# Shaping a minibinder against the bacterial XisI protein

The surface of XisI that this binder covers combines strands, loops and a short helical stretch. It offers aromatic and aliphatic side chains for packing, backbone groups for hydrogen bonds, and charges of both signs. The binder is a helical miniprotein of 90 residues.

Target sequence: MDKLLKYKTLVKEVLASYARQGAVEPDSKEHLETQLLFDDTNLHYQVLRIGWQGIQNTFSVIFHIDIKDGKIWVQRNISDYDIIGDLEAKGIPKEDIVLAFYSPKMRPYTGYAEA

Starting binder: MSEKGITKERVQRVLLGGSFFNPDILENIKKMSDEDFEDFLKEEVSRMGDPASVLAEYVRSPEDLQLLKELTESLIKSILDKYKRYKASQ

Folding the sequences together gives this model.
């Protein structure tokens, strides 16, 4: 399996696994859902939490990952779950992961790829 | 098995993004210049944002909302203090 196909597969696997764990209970009165938006053409992968709890509207991008230049760019990461640890557990090395939610100035301190 | 409600642990995990998903930056805080460390703190505050967008499904009452606000403020201070202690541990 070539690297791009491998990384597309692993990223989708990790994000879909997260979405399954976060599903709202079937008998809940809440109108929230978790959506997966996967663009295999432009290599953008998102998990969104969308809906209503009473008068509270939720529209939140929980994760956004791009694949570019042979690497996994984690652009948004706002959850109580270690999605980056899951990527590494799938065999993606730190040098192929960019913590893009840190500025370029801070990335040298992350222990992951700068770009 | 209540999976609902605002708790200190749940808020902390959101603020830290899984509490330790970037352990290398904690170890590298000691190597930052004072300027880089100040910028790091600013980025962390900005990133922590308001966890209400992530934890909205756990807010069941005005009391839950108030608790979320109080925990968020307290935990942000605690997290920043932890980073400052790491910086000073040289």
């Amino acid at each position: 399996m070539d690297k791009l196909l491998k990384y597309k597969t692993l990223v989708k696997e990790v994000l879909a696994s997260y979405a399954r764990q976060g599903a709202v209970e079937p008998d809940s009165k809440e109108h929230l859902e978790t959506q997966l938006l996967f663009d295999d053409t432009n290599l953008h992968y998102q998990v969104l939490r969308i809906g209503w709890q009473g008068i509270q509207n939720t529209f939140s991008v929980i994760f956004h990952i791009d694949i570019k230049d042979g690497k996994i760019w984690v652009q948004r990461n706002i959850s109580d779950y270690d999605i980056i640890g899951d990527l590494e557990a799938k065999g993606i090395p730190k040098e192929d992961i960019v913590l893009a939610f840190y500025s370029p100035k801070m990335r040298p301190y992350t222990g992951y790829a700068e770009a | 098995m209540s999976e609902k409600g605002i708790t200190k642990e749940r808020v902390q995990r959101v603020l830290l993004g899984g509490s330790f998903f970037n352990p290398d930056i904690l170890e590298n805080i000691k190597k930052m210049s004072d300027e880089d460390f100040e910028d790091f703190l600013k980025e962390e505050v900005s990133r922590m944002g308001d966890p209400a967008s992530v934890l909205a499904e756990y807010v069941r009452s005005p009391e839950d909302l108030q608790l979320l606000k109080e925990l968020t403020e307290s935990l942000i201070k605690s997290i920043l203090d932890k980073y400052k202690r790491y910086k000073a541990s040289q």

At the start, binder helix 1 lies against target Ser79, Asp80 and Asp82, and helix 2 sits by target Tyr109. Helix 3 runs from target Lys105 past Ile78 to Arg49.

All structures and binding changes here come from computational prediction, and none is a laboratory measurement. Each variant is built on, and compared with, the baseline, meaning the best design so far. Replacements are always in the binder.

## 1. p.Ile25Leu/p.Leu65Tyr

The p.Ile25Leu/p.Leu65Tyr variant shows better predicted binding and becomes the baseline. In helix 2, Leu25 keeps isoleucine's packing against target Tyr102 and Tyr109 but gives up Thr110. In helix 4, Tyr65 grazes target Gln56, where leucine had no lasting contact, and elsewhere binder Val54 picks up target Ser79. Leucine's branching may suit the two aromatic rings, but neither replacement is tested alone.

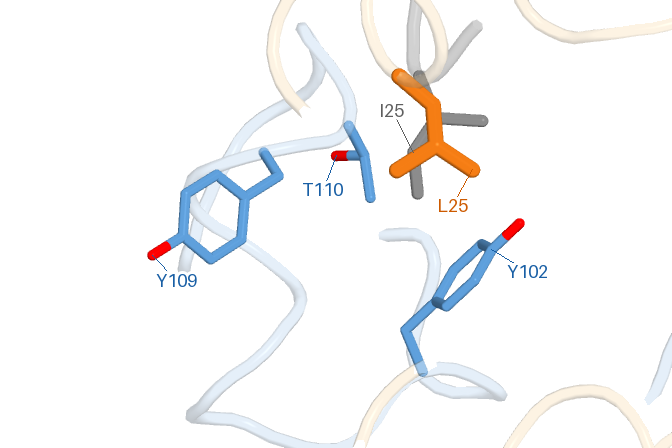
Close-up of p.Ile25Leu, with the old side chain gray, the new one orange, and target Tyr102, Tyr109 and Thr110 blue. Only one of the repeated predictions is pictured each time, with dashes for its possible hydrogen bonds; the text goes by what most predictions agree on, which may be fewer bonds.

## 2. p.Met1Tyr/p.Leu25Val

The predicted binding outcome for p.Met1Tyr/p.Leu25Val, compared with the baseline, is a loss. Binder position 1 makes no stable contact with either side chain. Val25 only brushes target Tyr102 and no longer packs against Tyr109, while the salt bridge from binder Asp24 to target Lys94 disappears. Valine is probably too short to reach both rings.

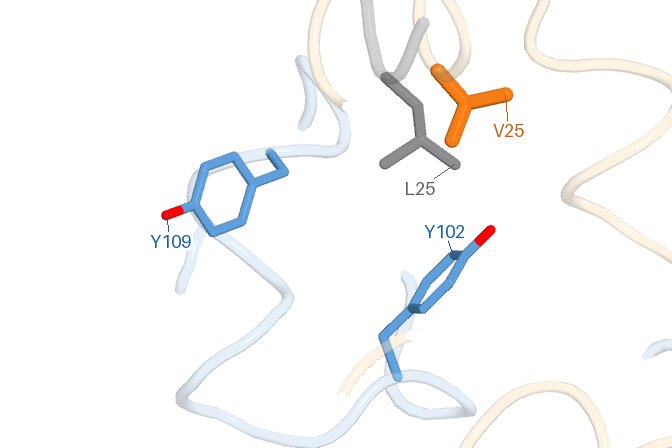
The p.Leu25Val replacement beside target Tyr102 and Tyr109.

## 3. p.Met1Ile/p.Arg10Thr/p.Met32Tyr

With p.Met1Ile/p.Arg10Thr/p.Met32Tyr, the binder is predicted to end up binding far worse. Its position 1 remains off the interface, and Tyr32, in a loop, rests on target Tyr109 as methionine did. The clearest change is in helix 1, where Arg10 formed a salt bridge with target Asp80 and the short, neutral threonine hardly reaches it. That lost charge pair is a plausible cause, although other contacts shift too.

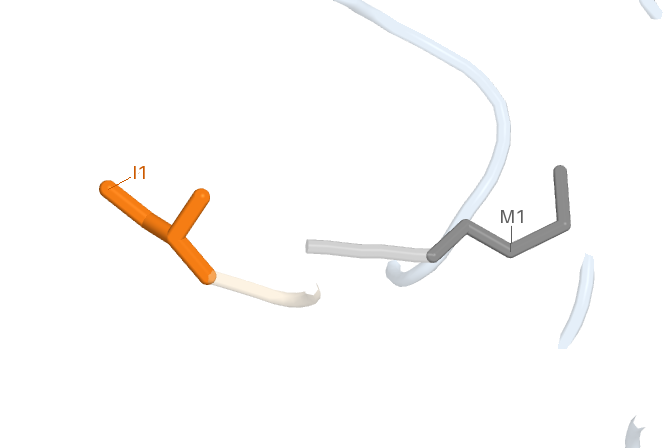
The p.Met1Ile site, with the old binder laid onto the new pose and no target residue near enough to draw.

## 4. p.Pro51Ile/p.Leu55Met

The p.Pro51Ile/p.Leu55Met variant shows poorer computed binding. In helix 3, neither proline nor isoleucine at 51 engages the target, and Met55 loses leucine's contact with target Asp80. Binder Asp50 gains a salt bridge to target Arg76, but binder Ala56 loses its backbone hydrogen bond to target Gln53. This suggests a reseated helix, in which a new charge pair fails to repay the losses.

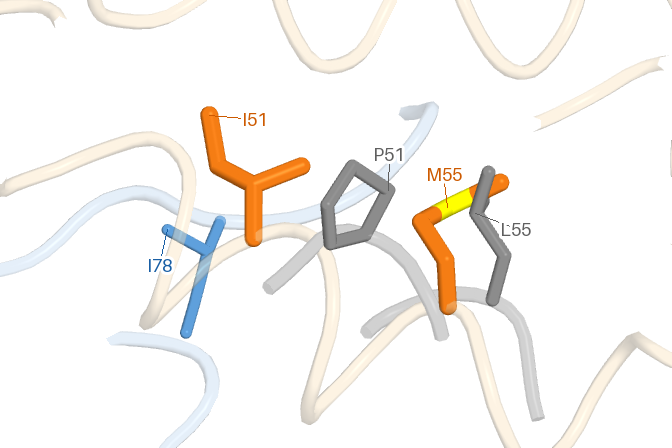
The p.Pro51Ile/p.Leu55Met replacements near target Ile78, with the old binder laid onto the new pose.

## 5. p.Phe40Met/p.Glu43Gln

Against the baseline, the modelled outcome for p.Phe40Met/p.Glu43Gln is a loss in binding. Both helix 3 positions keep their partners: Met40 touches target Met106, and Gln43 retains the hydrogen bonds to target Ser103 while adding some packing. Farther along, binder Val54 and Leu55 lose target Ser79 and Asp80. The local contacts do not explain the result, though the missing ring or negative charge may matter.

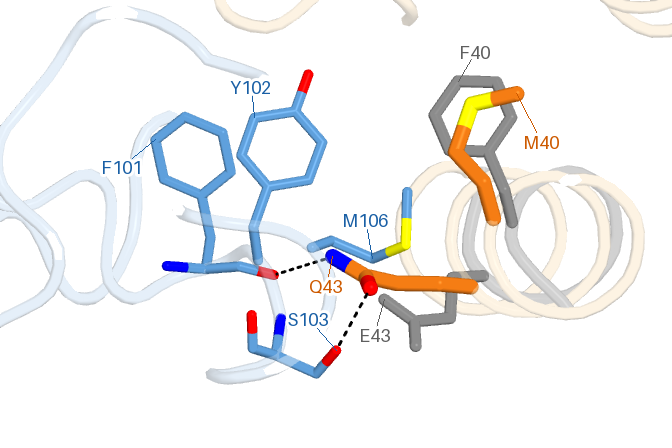
The p.Phe40Met/p.Glu43Gln replacements with target Phe101, Tyr102, Ser103 and Met106.

## 6. p.Glu57Lys/p.Tyr58Leu

As for p.Glu57Lys/p.Tyr58Leu, the binder is expected to bind worse. Glu57 in helix 3 formed a salt bridge with target Arg49. Lysine instead lies against target Ile62 and Ser79 and hydrogen-bonds to the backbone of Ile78. Binder Leu58 loses tyrosine's faint contact with target Asp80. The charge reversal probably turns the side chain away from the arginine, and its new contacts apparently do not compensate.

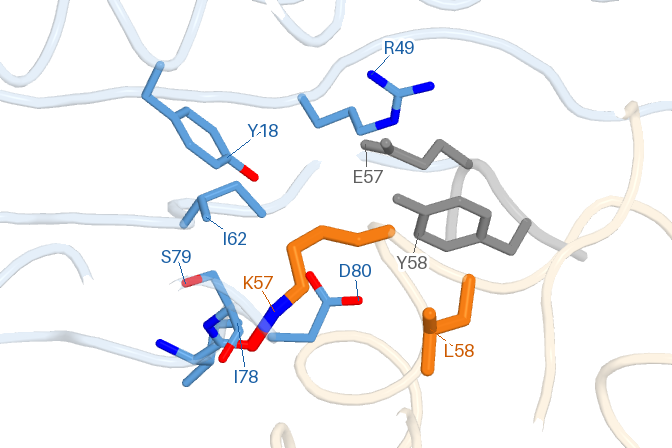
The p.Glu57Lys/p.Tyr58Leu replacements among target residues including Arg49, Ile62, Ile78, Ser79 and Asp80, with the old binder laid onto the new pose.

## 7. p.Arg13Lys/p.Asp24Ser

The p.Arg13Lys/p.Asp24Ser variant shows essentially unchanged predicted binding and is not kept. Lys13 in helix 1 leans on target Asp80 as arginine did. Ser24 in helix 2 gives up the salt bridge to target Lys94 and only skims Tyr109, Thr110 and Gly111. That bridge may be dispensable, or its loss may be offset by the lysine or by new packing from binder Glu43 and Glu44.

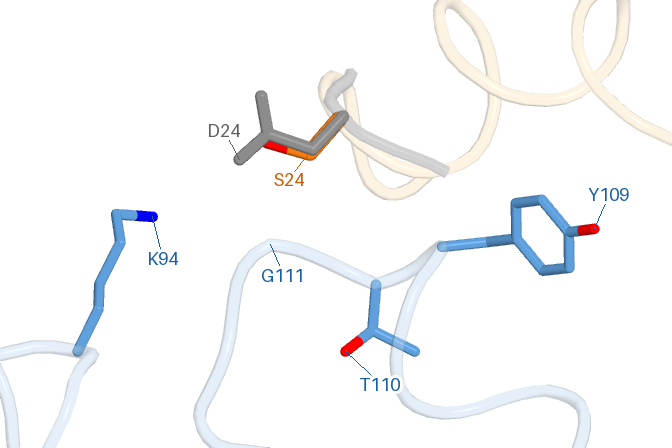
The p.Asp24Ser replacement with target Lys94, Tyr109, Thr110 and Gly111.

## 8. p.Asn22Arg/p.Asn28Gln

For p.Asn22Arg/p.Asn28Gln, the computed binding outcome relative to the baseline is a loss. Both binder asparagines hydrogen-bonded to the target backbone, Asn22 from a loop to Thr110 and Asn28 from helix 2 to Tyr109. Both bonds vanish: Arg22 merely grazes target Ile84 and Tyr112, and Gln28 keeps only its packing. Backbone partners demand precise geometry, so the longer side chains probably overshoot.

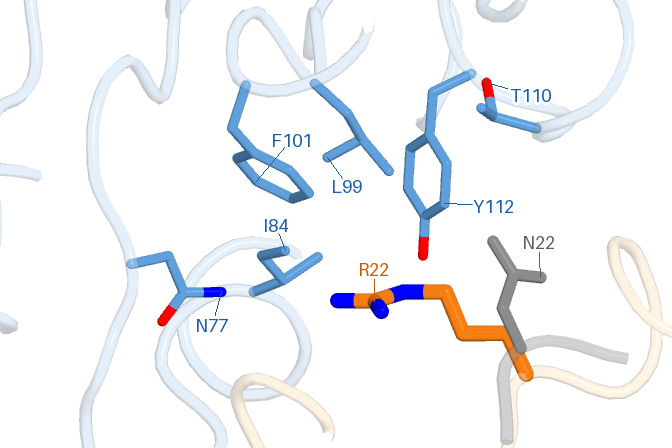
The p.Asn22Arg replacement among target residues including Ile84, Thr110 and Tyr112.

## 9. p.Arg13Leu/p.Asn28Asp

With p.Arg13Leu/p.Asn28Asp, predicted binding ends up far worse. The binder cannot be placed reliably, so only the old contacts offer clues. Leucine removes a positive charge beside target Asp80. Aspartate matches asparagine in size but lacks its hydrogen-bond donor, which the backbone of target Tyr109 may need. Either change could be responsible.

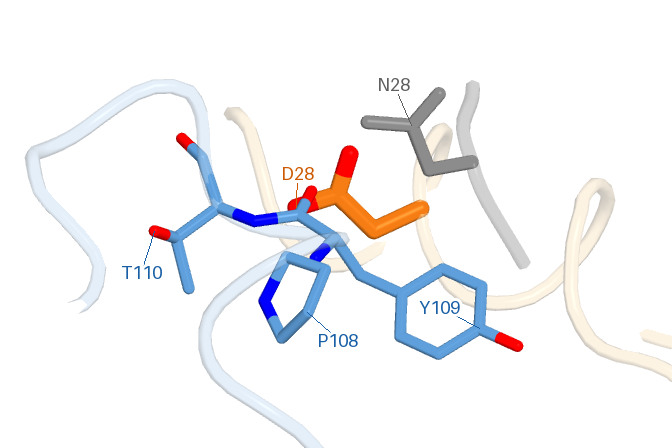
The p.Asn28Asp replacement with target Pro108, Tyr109 and Thr110.

## 10. p.Arg10Lys/p.Asn22Gly

The p.Arg10Lys/p.Asn22Gly variant shows far poorer modelled binding, with no trustworthy arrangement of the complex. Lysine keeps the charge that paired with target Asp80 but lacks arginine's reach and forked head. Glycine removes the side chain that bonded to the backbone of target Thr110 and may loosen the binder's loop. The two effects cannot be separated here.

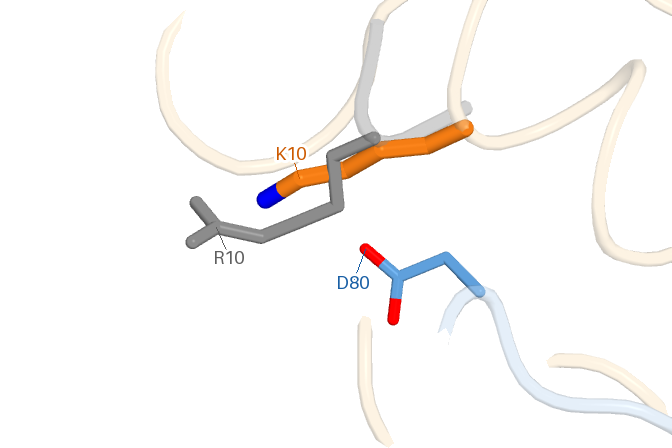
The p.Arg10Lys replacement beside target Asp80.

## 11. p.Arg13Leu/p.Gly17Met/p.Arg47Leu

The predicted binding outcome for p.Arg13Leu/p.Gly17Met/p.Arg47Leu, set against the baseline, is a large loss, and the binder's position becomes uncertain. Previously, binder Arg13 touched target Asp80, and Gly17 in helix 1 bonded through its backbone to target Asn77. Arg47 in helix 3 lay against target Phe101 and Tyr102 and hydrogen-bonded to the Phe101 backbone. A leucine side chain cannot make that bond, and methionine may crowd the close approach that glycine allowed.

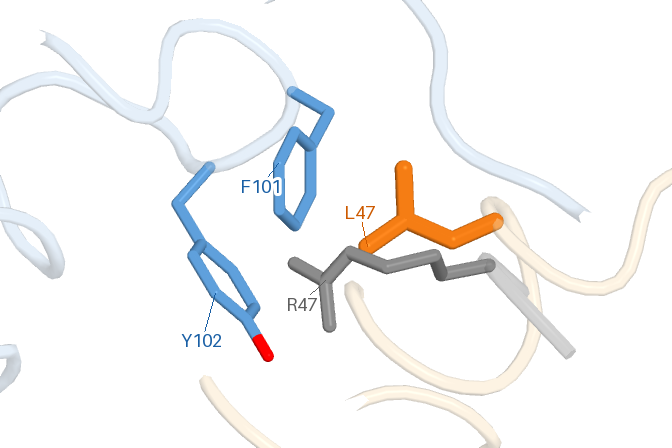
The p.Arg47Leu replacement with target Phe101 and Tyr102.

## 12. p.Arg13Lys/p.Pro51Ser

As for p.Arg13Lys/p.Pro51Ser, the binder is predicted to bind better, and both replacements join the baseline. Lys13 preserves the contact with target Asp80, and Ser51 meets target Ile78, which proline did not. Some packing by binder Arg47, Val54 and Leu55 is lost. Since Lys13 also appears in the neutral variant 7, serine is a tempting explanation, though it is never isolated. Its small size may count, because variant 4, with isoleucine there, fares worse.

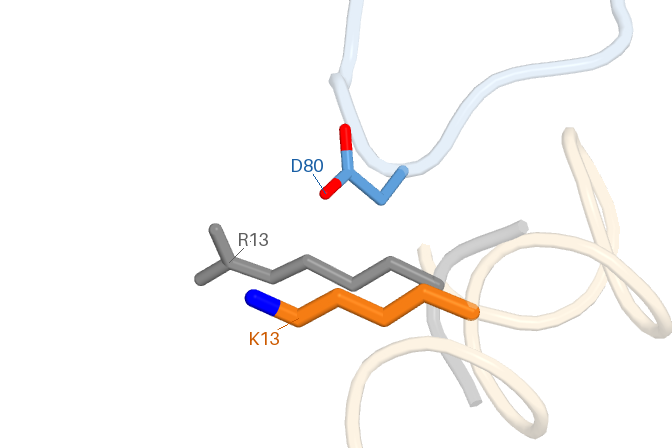
The p.Arg13Lys replacement beside target Asp80.

## 13. p.Gly18His/p.Ser19Ile

The p.Gly18His/p.Ser19Ile variant shows about the same computed binding, so the baseline stands. In helix 1, His18 settles against target Tyr102, which glycine hardly touched, while Ile19 forfeits serine's hydrogen bond to that tyrosine. Binder Arg47 gains contacts with target Phe101 and Tyr102, and binder Arg10 loses its salt bridge to target Asp80. The gains and losses seem to cancel.

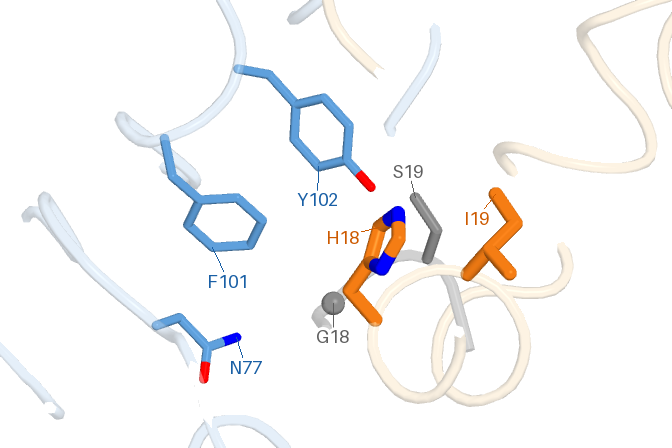
The p.Gly18His/p.Ser19Ile replacements with target Asn77, Phe101 and Tyr102.

## 14. p.Arg10Lys/p.Glu43Arg

Compared with the baseline, the expected binding outcome for p.Arg10Lys/p.Glu43Arg is a large loss. No dependable pose emerges. Binder Glu43 hydrogen-bonded to both the side chain and backbone of target Ser103, and arginine cannot take over as an acceptor. Binder Arg10, the partner of target Asp80, is also gone. Every variant that replaces it does far worse, although always alongside other changes.

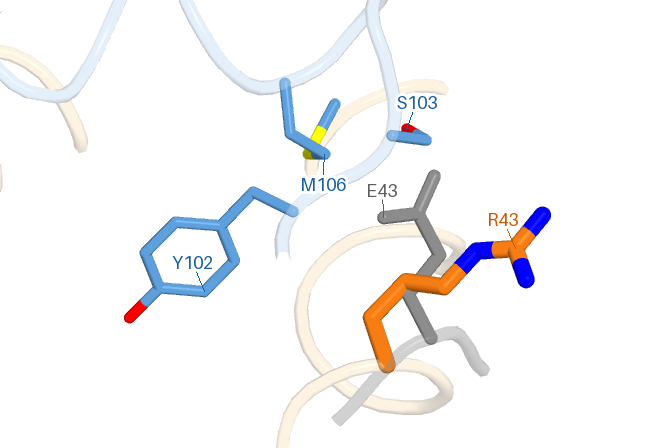
The p.Glu43Arg replacement with target Tyr102, Ser103 and Met106.

## 15. p.Leu25Met/p.Val54Ala

With p.Leu25Met/p.Val54Ala, modelled binding ends up worse. Met25 keeps target Tyr102 and Tyr109 and adds Thr110, while Ala54 in helix 3 still touches target Ile78. The contacts alone do not account for the decline. Flexible methionine may cost more to hold in place, or alanine may bury less surface than valine.

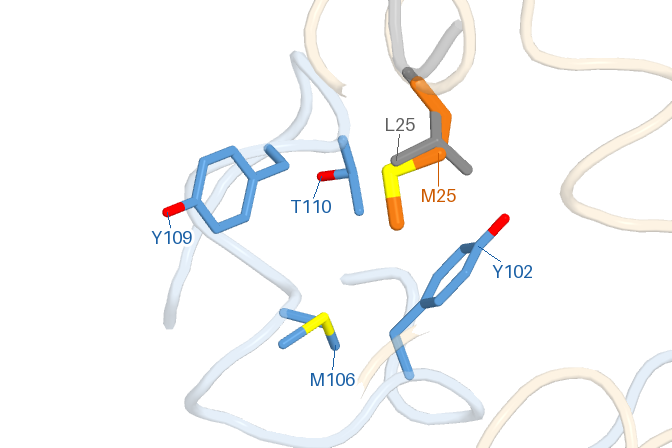
The p.Leu25Met replacement with target Tyr102, Met106, Tyr109 and Thr110.

## 16. p.Phe21Leu/p.Pro62Glu/p.Lys69Ala

The p.Phe21Leu/p.Pro62Glu/p.Lys69Ala variant shows little change in predicted binding and is not carried forward. Leu21 in helix 1 loses phenylalanine's packing against target Tyr81 and Asp82, and the two helix 4 positions stay clear of the target. Among other shifts, binder Gly18 gains a backbone-to-backbone hydrogen bond with target Ser79, which may help offset the missing ring.

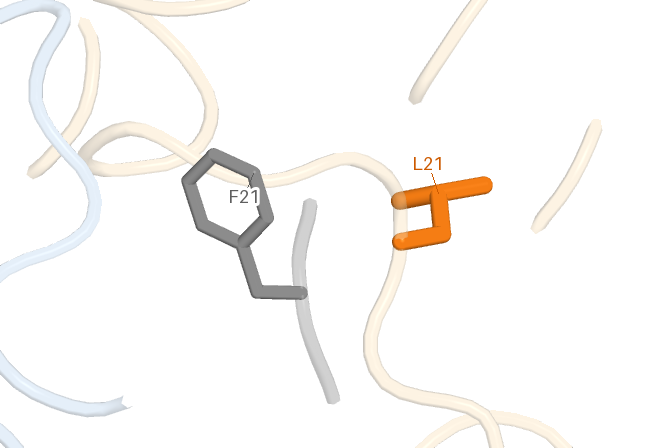
The p.Phe21Leu site, with the old binder laid onto the new pose and no target residue within drawing range.

## 17. p.Leu16Phe/p.Ser53Glu/p.Ala56Leu

The computed binding outcome for p.Leu16Phe/p.Ser53Glu/p.Ala56Leu is a gain over the baseline, and all three are kept. Position 16 in helix 1 has no lasting target contact before or after. In helix 3, Glu53 newly skims target Asn57 through Ser60, and Leu56 grazes target Gln53 in place of alanine's backbone hydrogen bond to target Gln56. Binder Arg47 gains contacts with target Phe101 and Tyr102. Such light direct contacts explain little, so the benefit may lie in how the helices settle.

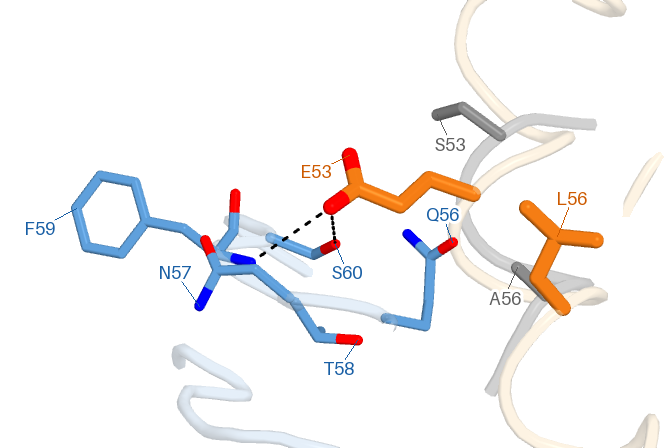
The p.Ser53Glu/p.Ala56Leu replacements with target Gln56, Asn57, Thr58, Phe59 and Ser60.

## The resulting design

Variant 17 is the overall best, with far better predicted binding than the start and a confidently modelled interface. It carries p.Arg13Lys/p.Leu16Phe/p.Ile25Leu/p.Pro51Ser/p.Ser53Glu/p.Ala56Leu/p.Leu65Tyr.

Final binder: MSEKGITKERVQKVLFGGSFFNPDLLENIKKMSDEDFEDFLKEEVSRMGDSAEVLLEYVRSPEDYQLLKELTESLIKSILDKYKRYKASQ

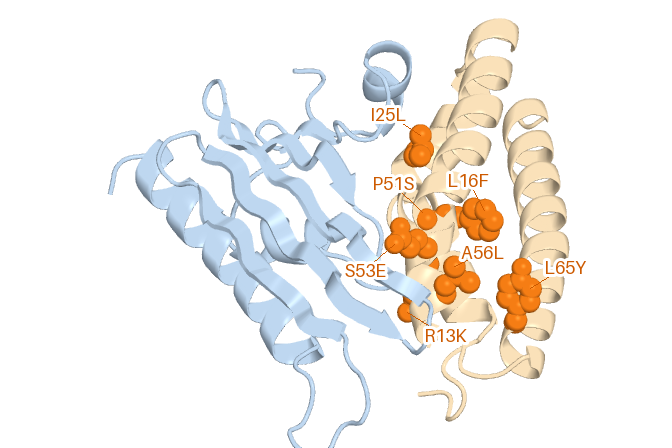
The whole final complex, with the target pale blue, the binder pale orange, and side chains that differ from the start as orange spheres.

## What XisI wants from a binder

Every variant changes several residues, so these preferences are inferences. Around target Asp80, the predictions favor arginine at binder position 10 and a long, positive side chain at 13. Around target Tyr102, Tyr109 and Thr110, they favor leucine at binder position 25, flanked by asparagines at 22 and 28 that bond to the target backbone.

Along binder helix 3, the favored set is Phe40 against target Met106, Glu43 at target Ser103, Arg47 over target Phe101 and Tyr102, Val54 on target Ile78, and Glu57 paired with target Arg49, with a small residue at binder position 51. Binder Glu35, Asp36 and Asp39 all pair with target Lys105 in the final model, though no variant tests them.

The predictions disfavor variants that replace binder Arg10, put leucine at 13, reverse the charge at 43 or 57, alter the backbone-binding asparagines, or use valine or methionine at 25. They favor keeping these polar anchors while making modest changes to packing and exploring the edge of the interface.